Target, a MarR-family transcriptional regulator from bacteria: MNEQVQRTDRLVSVTTDEGQPPESGLDLTYLESTIGYAIRRAQMAVFQDIYRTFAELNVTTVQFSVLAVVADNPGANQADLASALGVERPRMVPIIDSLEKRGLAKRVASVKDRRHRQIFLTDQGRVLLEELKRRFAEHQQRMLQRLGTDHAQTMLGQLWLLAKPNS
Starting binder, a nanobody: EVQLQESGGGLVQAGGSLRLSCAASGSDISNYAMGWYRQAPGKQREVVAVIFRSGRAKYVDSVKGRFTISRDNAKNTVYLQMNSLKPEDTAVYYCNVFQVRPSSESEWGKGTLVTVSS

Predicted structure:
Amino acid sequence: MNEQVQRTDRLVSVTTDEGQPPESGLDLTYLESTIGYAIRRAQMAVFQDIYRTFAELNVTTVQFSVLAVVADNPGANQADLASALGVERPRMVPIIDSLEKRGLAKRVASVKDRRHRQIFLTDQGRVLLEELKRRFAEHQQRMLQRLGTDHAQTMLGQLWLLAKPNS
Amino acid sequence: EVQLQESGGGLVQAGGSLRLSCAASGSDISNYAMGWYRQAPGKQREVVAVIFRSGRAKYVDSVKGRFTISRDNAKNTVYLQMNSLKPEDTAVYYCNVFQVRPSSESEWGKGTLVTVSS
């Protein structure tokens, strides 16, 4: 099954306003036919919407991800969080420090493993995460509206094929 | 930068009501999510209610249905209406900007004491 060959043959110049060139004035037909460029442009647009969505709360996407994972996995340690989120372990330390400094998360010494701290959300962290999830659902709905629901599900599956080759 | 003055606390019997006020100066609170917090004797300060720029509110479970947070941006003021008060609500109540900046950069006011007798 080879859909790529047939779709490549259909890549022609795209015009706006019935035959006018794109607003850039440059022909981007080749570049726009590549998977990597399309992913980068899509990421930029999606993350810009997330940034606006979270702006009042001053939360980065990685901070949101950490809060969400800790809520579902109370007591997770920093190494497990780093692994799960694809963040290098030294880089996870200042992320957790920032959340702790803002009173959103806390480190608790583990009796079972004194070398590793367990991470929990505070009540303030839970209140913030509930609002972040609500806003993120609105963001998700905007993305679904742009793509169409059926296309969004297909795209999600294809993105995970690229991201996780052994799953 | 933001200066906050809490008021409206007092002694009330269980089941009673109080309305707290938080007058802000030095900055326009219309650009921020605002929170009410409380600190009971021997306990850490905890969030009670949050109001976002949109006017949407969130509450911790222990006060849902009894407390209402509101804001009047024209008066640069945030309110907490507390109904059906319980002795467990006894605490010093504080307002502050909700989690827009690290807590080490936040200044707390003196708070307002609420005492609920049984």
């Amino acid at each position: 099954m080879n859909e790529q060959v047939q779709r490549t043959d259909r890549l022609v110049s795209v015009t706006t306003d019935e035959g006018q060139p794109p607003e850039s004035g440059l022909d981007l037909t080749y570049l726009e036919s590549t998977i990597g460029y399309a992913i980068r442009r899509a990421q930029m647009a999606v993350f810009q919407d997330i940034y606006r969505t979270f702006a009042e709360l001053n939360v980065t996407t990685v901070q949101f991800s950490v809060l969400a994972v800790v809520a579902d996995n109370p007591g997770a340690n920093q190494a497990d969080l780093a692994s799960a989120l694809g963040v290098e372990r030294p880089r996870m330390v200042p992320i957790i420090d920032s959340l702790e400094k803002r009173g959103l998360a806390k480190r608790v010494a583990s009796v079972k493993d004194r070398r590793h701290r367990q991470i929990f959300l505070t009540d303030q962290g839970r209140v913030l995460l509930e609002e972040l999830k609500r806003r993120f659902a609105e963001h998700q709905q905007r993305m679904l509206q742009r793509l169409g629901t059926d296309h969004a599900q297909t795209m999600l599956g294809q993105l995970w094929l690229l991201a996780k080759p052994n799953s | 930068e933001v200066q906050l003055q809490e008021s409206g606390g007092g002694l009330v019997q269980a089941g009673g009501s109080l309305r707290l006020s938080c007058a802000a100066s030095g900055s326009d609170i219309s650009n921020y999510a605002m929170g009410w917090y409380r600190q009971a004797p021997g306990k850490q300060r905890e969030v009670v209610a949050v109001i976002f720029r949109s006017g949407r509110a969130k509450y911790v479970d222990s006060v849902k249905g009894r407390f209402t947070i509101s804001r009047d941006n024209a008066k640069n003021t945030v309110y907490l209406q507390m109904n059906s008060l319980k002795p467990e609500d006894t605490a010093v109540y504080y307002c502050n900007v909700f989690q827009v900046r690290p807590s080490s950069e936040s200044e707390w006011g003196k708070g307002t004491l609420v005492t609920v007798s049984s």

The binder's residues are numbered sequentially along the chain shown. These structures, and the verdicts drawn from them, come from computation at the binding interface; nothing here is measured.

The modelled site on the target is mostly helical and strongly charged. Acidic E56, D123, E130 and E131 lie near basic K101, R102, R134 and R135, with L57, L104, V127 and L128 offering greasy patches. In the starting binder's second CDR loop, F52 rests on target E56, L57 and E131, R53 bonds to E56 through its backbone, R56 forms a salt bridge with E131, and K58 forms one with E130. In the third loop, F98 covers target Q124 and L128, while Q99 hydrogen-bonds to R102 and Q124.

Problem: Classify the Y32L + F52P + R53K + R101D variant as affinity-enhancing, affinity-reducing or neutral toward the target, as predicted.

Solution: Affinity-reducing, by a large predicted margin, so the start remains the best design so far. The binder's F52 loses its place against target E56, L57 and E131, and R53 its backbone bond to E56. Y32 and R101 only graze the target beforehand. The model finds no reliable placement for the new side chains. One likely factor is that P52 has no aromatic ring to cover L57.

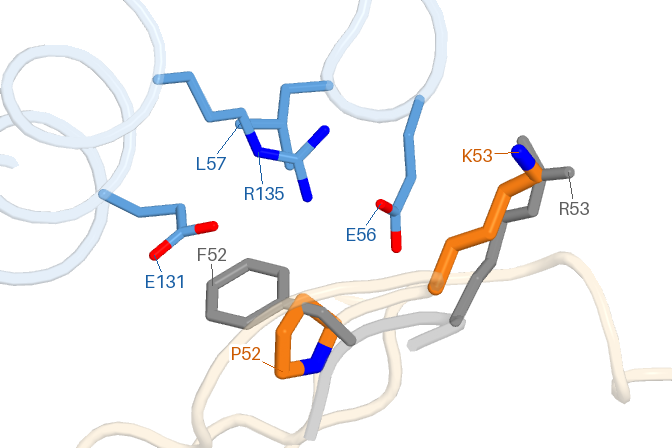
The F52P + R53K close-up, laid onto the earlier design's pose, with old side chains gray, new ones orange and target residues E56, L57, E131 and R135 blue. These views use one predicted model apiece and draw its polar contacts as dashes; some don't hold up in repeat predictions, and the text doesn't count them.

Problem: Is the Y32F + A33M + F52I + R56Y variant predicted to be a stronger binder?

Solution: No, it's predicted to be a far weaker one, and the starting design is kept. Before the change, the binder's R56 pairs with target E131 and lies along R134, while Y32 and A33 touch E56 only lightly. The new arrangement can't be read with any confidence. Perhaps Y56 hurts because it carries no positive charge to offer E131, though F52I changes a neighbouring contact too.

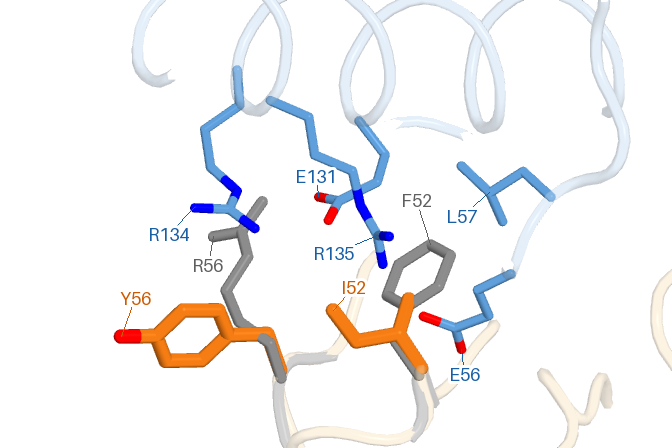
R56Y and F52I laid onto the earlier design's pose, near target E56, L57, E131, R134 and R135.

Problem: Assume F52H + R56W + V100Y + S103V were introduced. Is binding to the target predicted to drop?

Solution: Yes, it's predicted to drop sharply, and the start still leads. The mutations touch F52's contacts, R56's salt bridge to target E131, V100's backbone bond to target N58, and S103's bonds to the backbone of K101. No trustworthy new pose emerges. W56 is large and aromatic but uncharged, which may suit acidic E131 poorly; the four mutations can't be told apart.

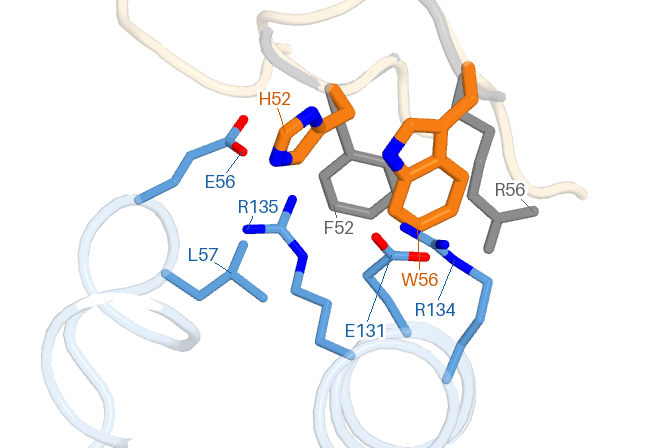
R56W and F52H laid onto the earlier design's pose, near target E56, L57, E131, R134 and R135.

Problem: What's the predicted verdict on K58N + Q99P?

Solution: Favourable: predicted binding improves, and both mutations carry forward. K58 gives up its salt bridge with target E130, but N58 still touches E130 and its side chain bonds to the backbone of V127. Q99 loses its hydrogen bonds to R102 and Q124, leaving P99 against L104. Elsewhere, the binder's R56 gains a salt bridge with E138, while S103's backbone bond to K101 disappears. A nonpolar proline plausibly suits L104, but the pair isn't separated, so neither mutation earns the credit alone.

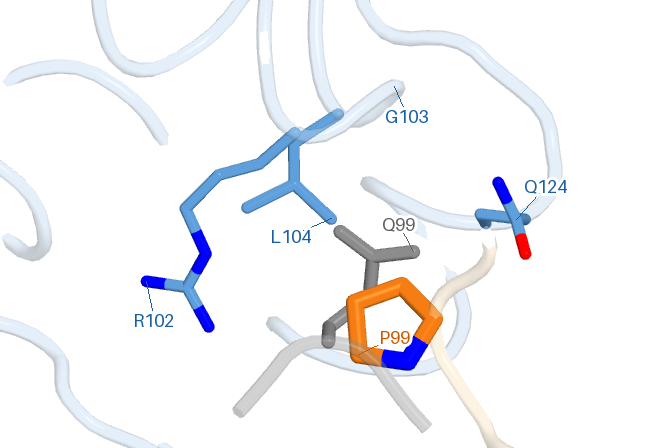
Q99P in close-up, with target R102, G103, L104 and Q124.

Problem: Classify the R53I + S54E + F98G + P102E variant as affinity-enhancing, affinity-reducing or neutral toward the target, as predicted.

Solution: Affinity-reducing, and strongly so in the prediction; the K58N + Q99P design stays the best design so far. There, the binder's F98 covers target Q124, V127 and L128, R53 bonds to E56 through its backbone, and P102 sits on G103. S54 lies at the edge, near R135. The changed complex has no dependable pose. G98 has no side chain to cover the greasy patch, a probable cost that the new acidic residues evidently don't repay.

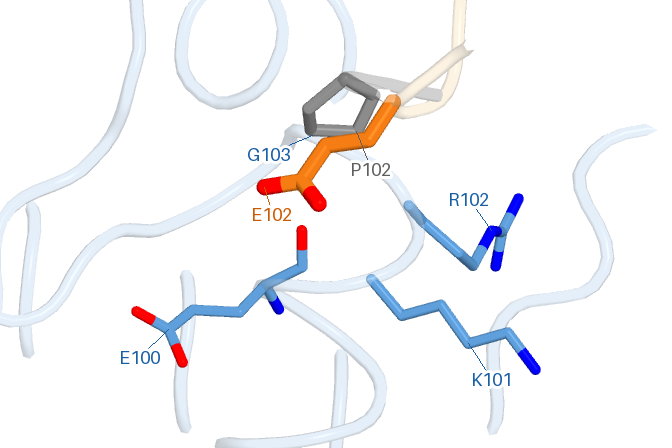
P102E laid onto the earlier design's pose, near target E100, K101, R102 and G103.

Problem: Is the F52P + R56K variant predicted to be a stronger binder?

Solution: No, the prediction makes it a much weaker binder, and neither mutation is kept. The binder's F52 starts out against target L57 and E131, and R56 holds salt bridges with E131 and E138. What replaces these contacts is unclear, as the modelled placement is unreliable. K56 keeps the positive charge, so a simple loss of charge doesn't explain the result; P52's missing aromatic ring may contribute.

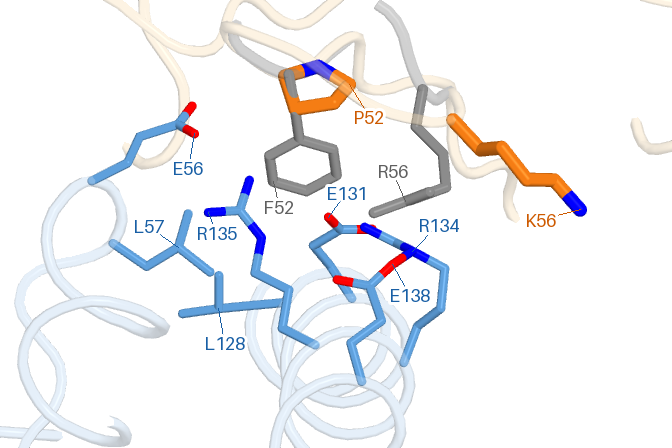
R56K and F52P laid onto the earlier design's pose, near target E56, L57, L128, E131, R134, R135 and E138.

Problem: Assume A33T + F52P + R53K + F98Y were introduced. Is binding to the target predicted to drop?

Solution: Yes, a large drop is predicted, so the best design so far is unchanged. The mutations alter F52's contact with target L57 and E131, R53's backbone bond to E56, and F98's cover over Q124, V127 and L128. A33 merely brushes E56. The model can't settle where the new residues go. Y98 keeps an aromatic ring but adds a polar hydroxyl, which might fit this partly greasy patch less well.

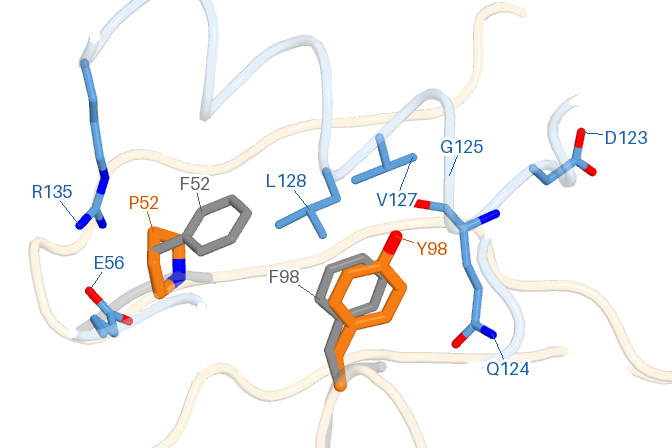
F98Y and F52P laid onto the earlier design's pose, near target E56, D123, Q124, G125, V127, L128 and R135.

Problem: What's the predicted verdict on R56G + P99D?

Solution: Unfavourable, with far weaker predicted binding; R56 and P99 stay. This time the new contacts can be read. G56 only skims target R134, and the salt bridges from R56 to E131 and E138 vanish. D99 loses P99's contact with L104 and just reaches Q124. The binder's Y37 also loses its bond to Q124, and R53 its backbone bond to E56. Glycine can't supply the positive charge that the acidic residues had faced, a likely part of the loss.

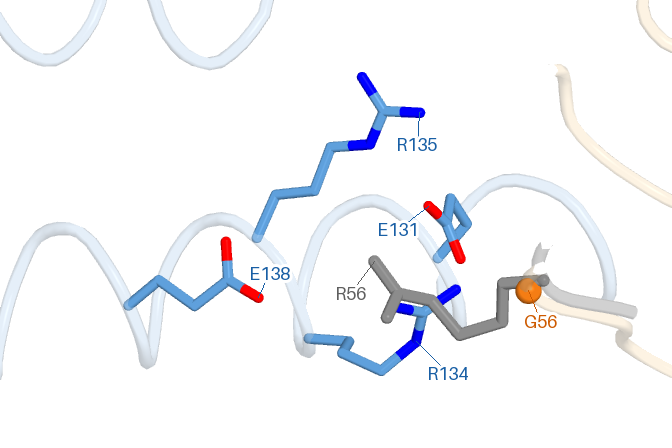
R56G in close-up, with target E131, R134, R135 and E138.

Problem: Classify the F52Q + R56K + N58R + F98S variant as affinity-enhancing, affinity-reducing or neutral toward the target, as predicted.

Solution: Affinity-reducing, with a large predicted loss, and the best design so far holds. It relies on the binder's F52 against target L57 and E131, F98 over Q124, V127 and L128, R56's salt bridges, and N58's side-chain bond to the backbone of V127. The replacement contacts remain uncertain. Q52 and S98 both swap an aromatic ring for a polar side chain, which probably suits the leucines and valine less well.

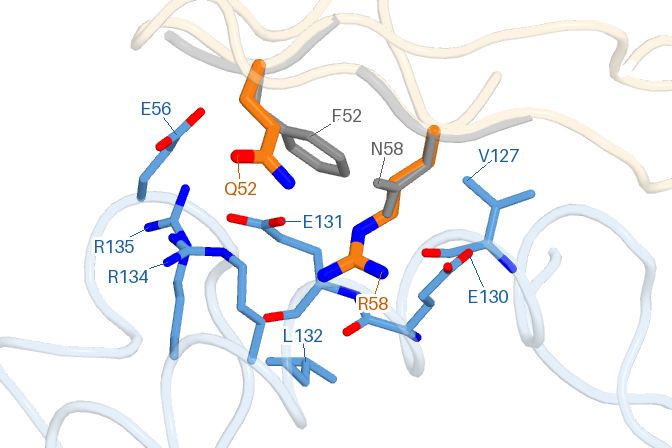
N58R and F52Q laid onto the earlier design's pose, near target E56, V127, E130, E131, L132, R134 and R135.

Problem: Is the A33G + S54Y + V100A + R101F variant predicted to be a stronger binder?

Solution: No, it's predicted to bind much more weakly, and none of the four mutations is adopted. Beforehand, the binder's V100 makes a backbone hydrogen bond to target Q124. The other three sit at the margins: A33 by E56, S54 by R135, R101 by K101 and R102. With no firm pose for the variant, these modest contacts don't explain so large a fall, and no single mutation can be blamed.

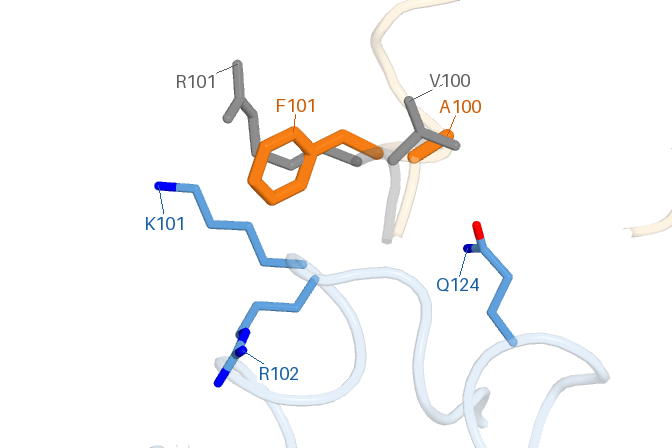
V100A and R101F in close-up, with target K101, R102 and Q124.

Problem: Assume F52Y + R53T + V100A + P102L were introduced. Is binding to the target predicted to drop?

Solution: No, it's predicted to rise, and all four mutations join the best design so far. Y52 still rests on target L57 and E131. T53 keeps the backbone bond to E56 and adds a side-chain one. A100 retains the backbone bond to Q124, and L102 still meets G103. The binder's A33 now touches E56 and P99 reaches Q124, although V50 leaves V127. Threonine's short, polar side chain may help through its extra bond to E56, but the gain belongs to the set.

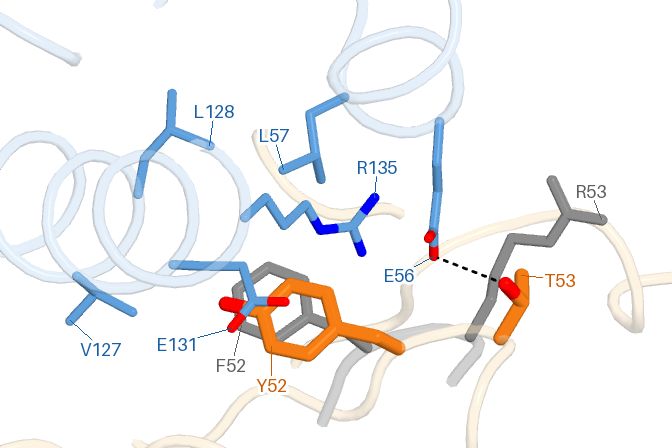
F52Y and R53T in close-up, with target E56, L57, V127, L128, E131 and R135.

Problem: What's the predicted verdict on T53V + R56K?

Solution: Unfavourable, with a large predicted loss of binding; T53 and R56 are retained. V53 keeps its backbone bond to target E56 but can't make T53's side-chain bond. K56 preserves the salt bridge with E131 and stays beside R134. In the third loop, P99 moves from L104 and Q124 to L57 and L128, and L102 from G103 to K101. The lost hydroxyl may matter, yet the listed contacts don't account for the size of the drop.

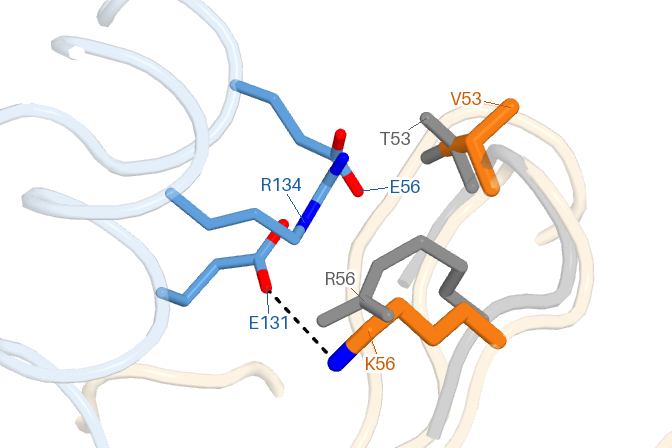
R56K and T53V in close-up, with target E56, E131 and R134.

Problem: Classify the A33P + T53P variant as affinity-enhancing, affinity-reducing or neutral toward the target, as predicted.

Solution: Affinity-reducing, by a plain predicted margin, so both prolines are left out. P33 still rests against target E56, as A33 does. P53 touches E56 too, but both of T53's hydrogen bonds to it are gone. Proline's side chain can't form hydrogen bonds, which probably weakens the hold on this acidic residue.

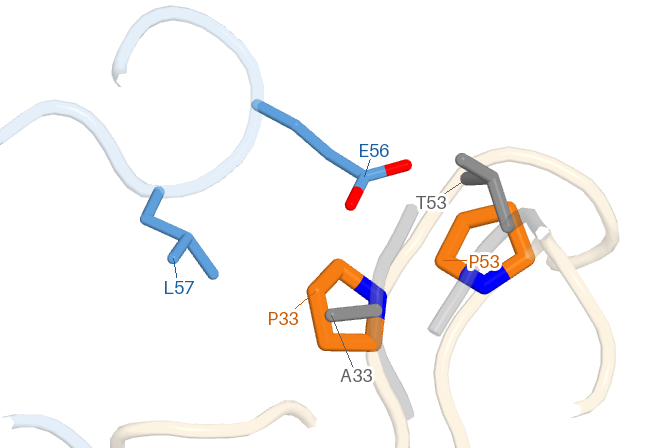
A33P and T53P in close-up, with target E56 and L57.

Problem: Is the Y32F + Y52H + F98Y + R101G variant predicted to be a stronger binder?

Solution: No, a far weaker one is predicted, and the best design so far keeps its place. In that design the binder's Y52 lies on target L57 and E131, and F98 covers Q124, V127 and L128; Y32 and R101 contribute little. Where the new side chains settle is anyone's guess. H52 has a smaller, more polar ring than Y52, so it may cover L57 less well, but the mutations come together.

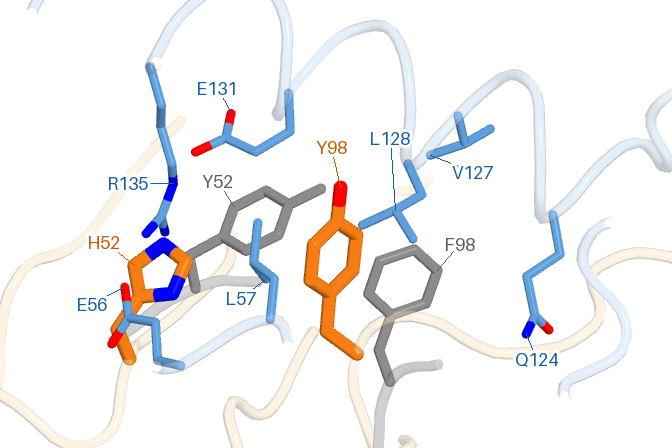
F98Y and Y52H in close-up, with target E56, L57, Q124, V127, L128, E131 and R135.

Problem: Assume F98L + P99L were introduced. Is binding to the target predicted to drop?

Solution: Yes, and the predicted drop is large, so F98 and P99 remain. L98 leaves target Q124, V127 and L128 and only glances off L57. L99 stays on Q124 but loses L104. The binder's Y37 and the backbone of A100 both lose their bonds to Q124, and L102 leaves G103. Leucine is greasy but lacks phenylalanine's aromatic ring, which suggests that greasiness alone isn't enough at 98.

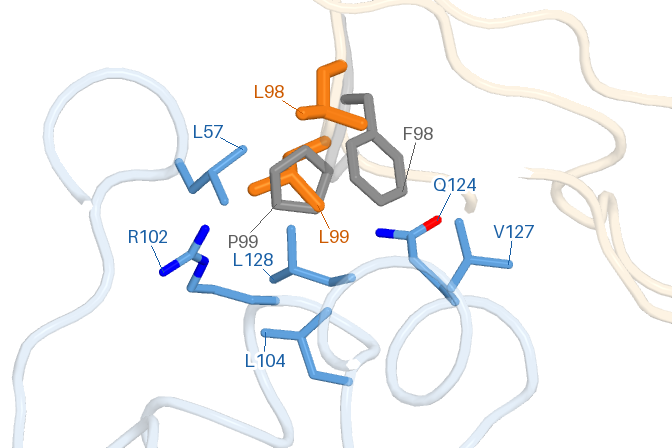
P99L and F98L in close-up, with target L57, R102, L104, Q124, V127 and L128.

The best design overall carries K58N, Q99P, F52Y, R53T, V100A and P102L, and is predicted to bind far better than the start: EVQLQESGGGLVQAGGSLRLSCAASGSDISNYAMGWYRQAPGKQREVVAVIYTSGRANYVDSVKGRFTISRDNAKNTVYLQMNSLKPEDTAVYYCNVFPARLSSESEWGKGTLVTVSS

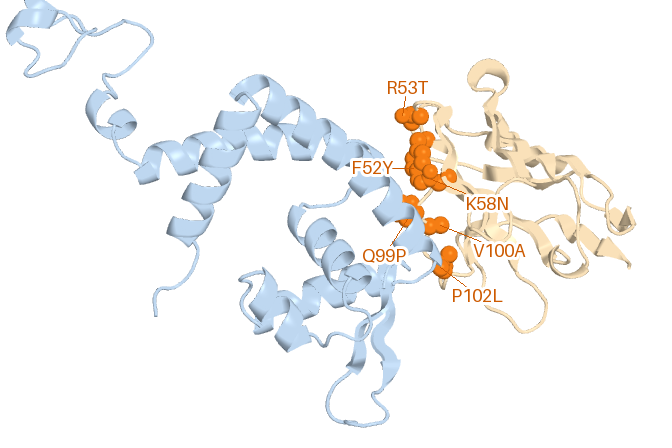
The whole final complex, target pale blue and binder pale orange, with the side chains that differ from the start as orange spheres.

Problem: What does this target want from a binder?

Solution: The predictions favor a large aromatic residue at binder position 52, over target L57 and E131: phenylalanine and tyrosine serve, while variants with proline, isoleucine, histidine or glutamine all fall. At 98 they favor phenylalanine over Q124, V127 and L128; variants with tyrosine, leucine, serine or glycine do worse. Arginine at 56 faces acidic E131, and even variants with lysine lose. At 53, threonine bonds well with E56, and proline or valine there is best avoided. Proline at 99 fits beside L104 and Q124, where aspartate and leucine fare badly. Asparagine at 58, alanine at 100 and leucine at 102 belong to winning sets, but their separate worth is unknown. Most losing mutations also arrive in groups, so these remain leanings, not proofs.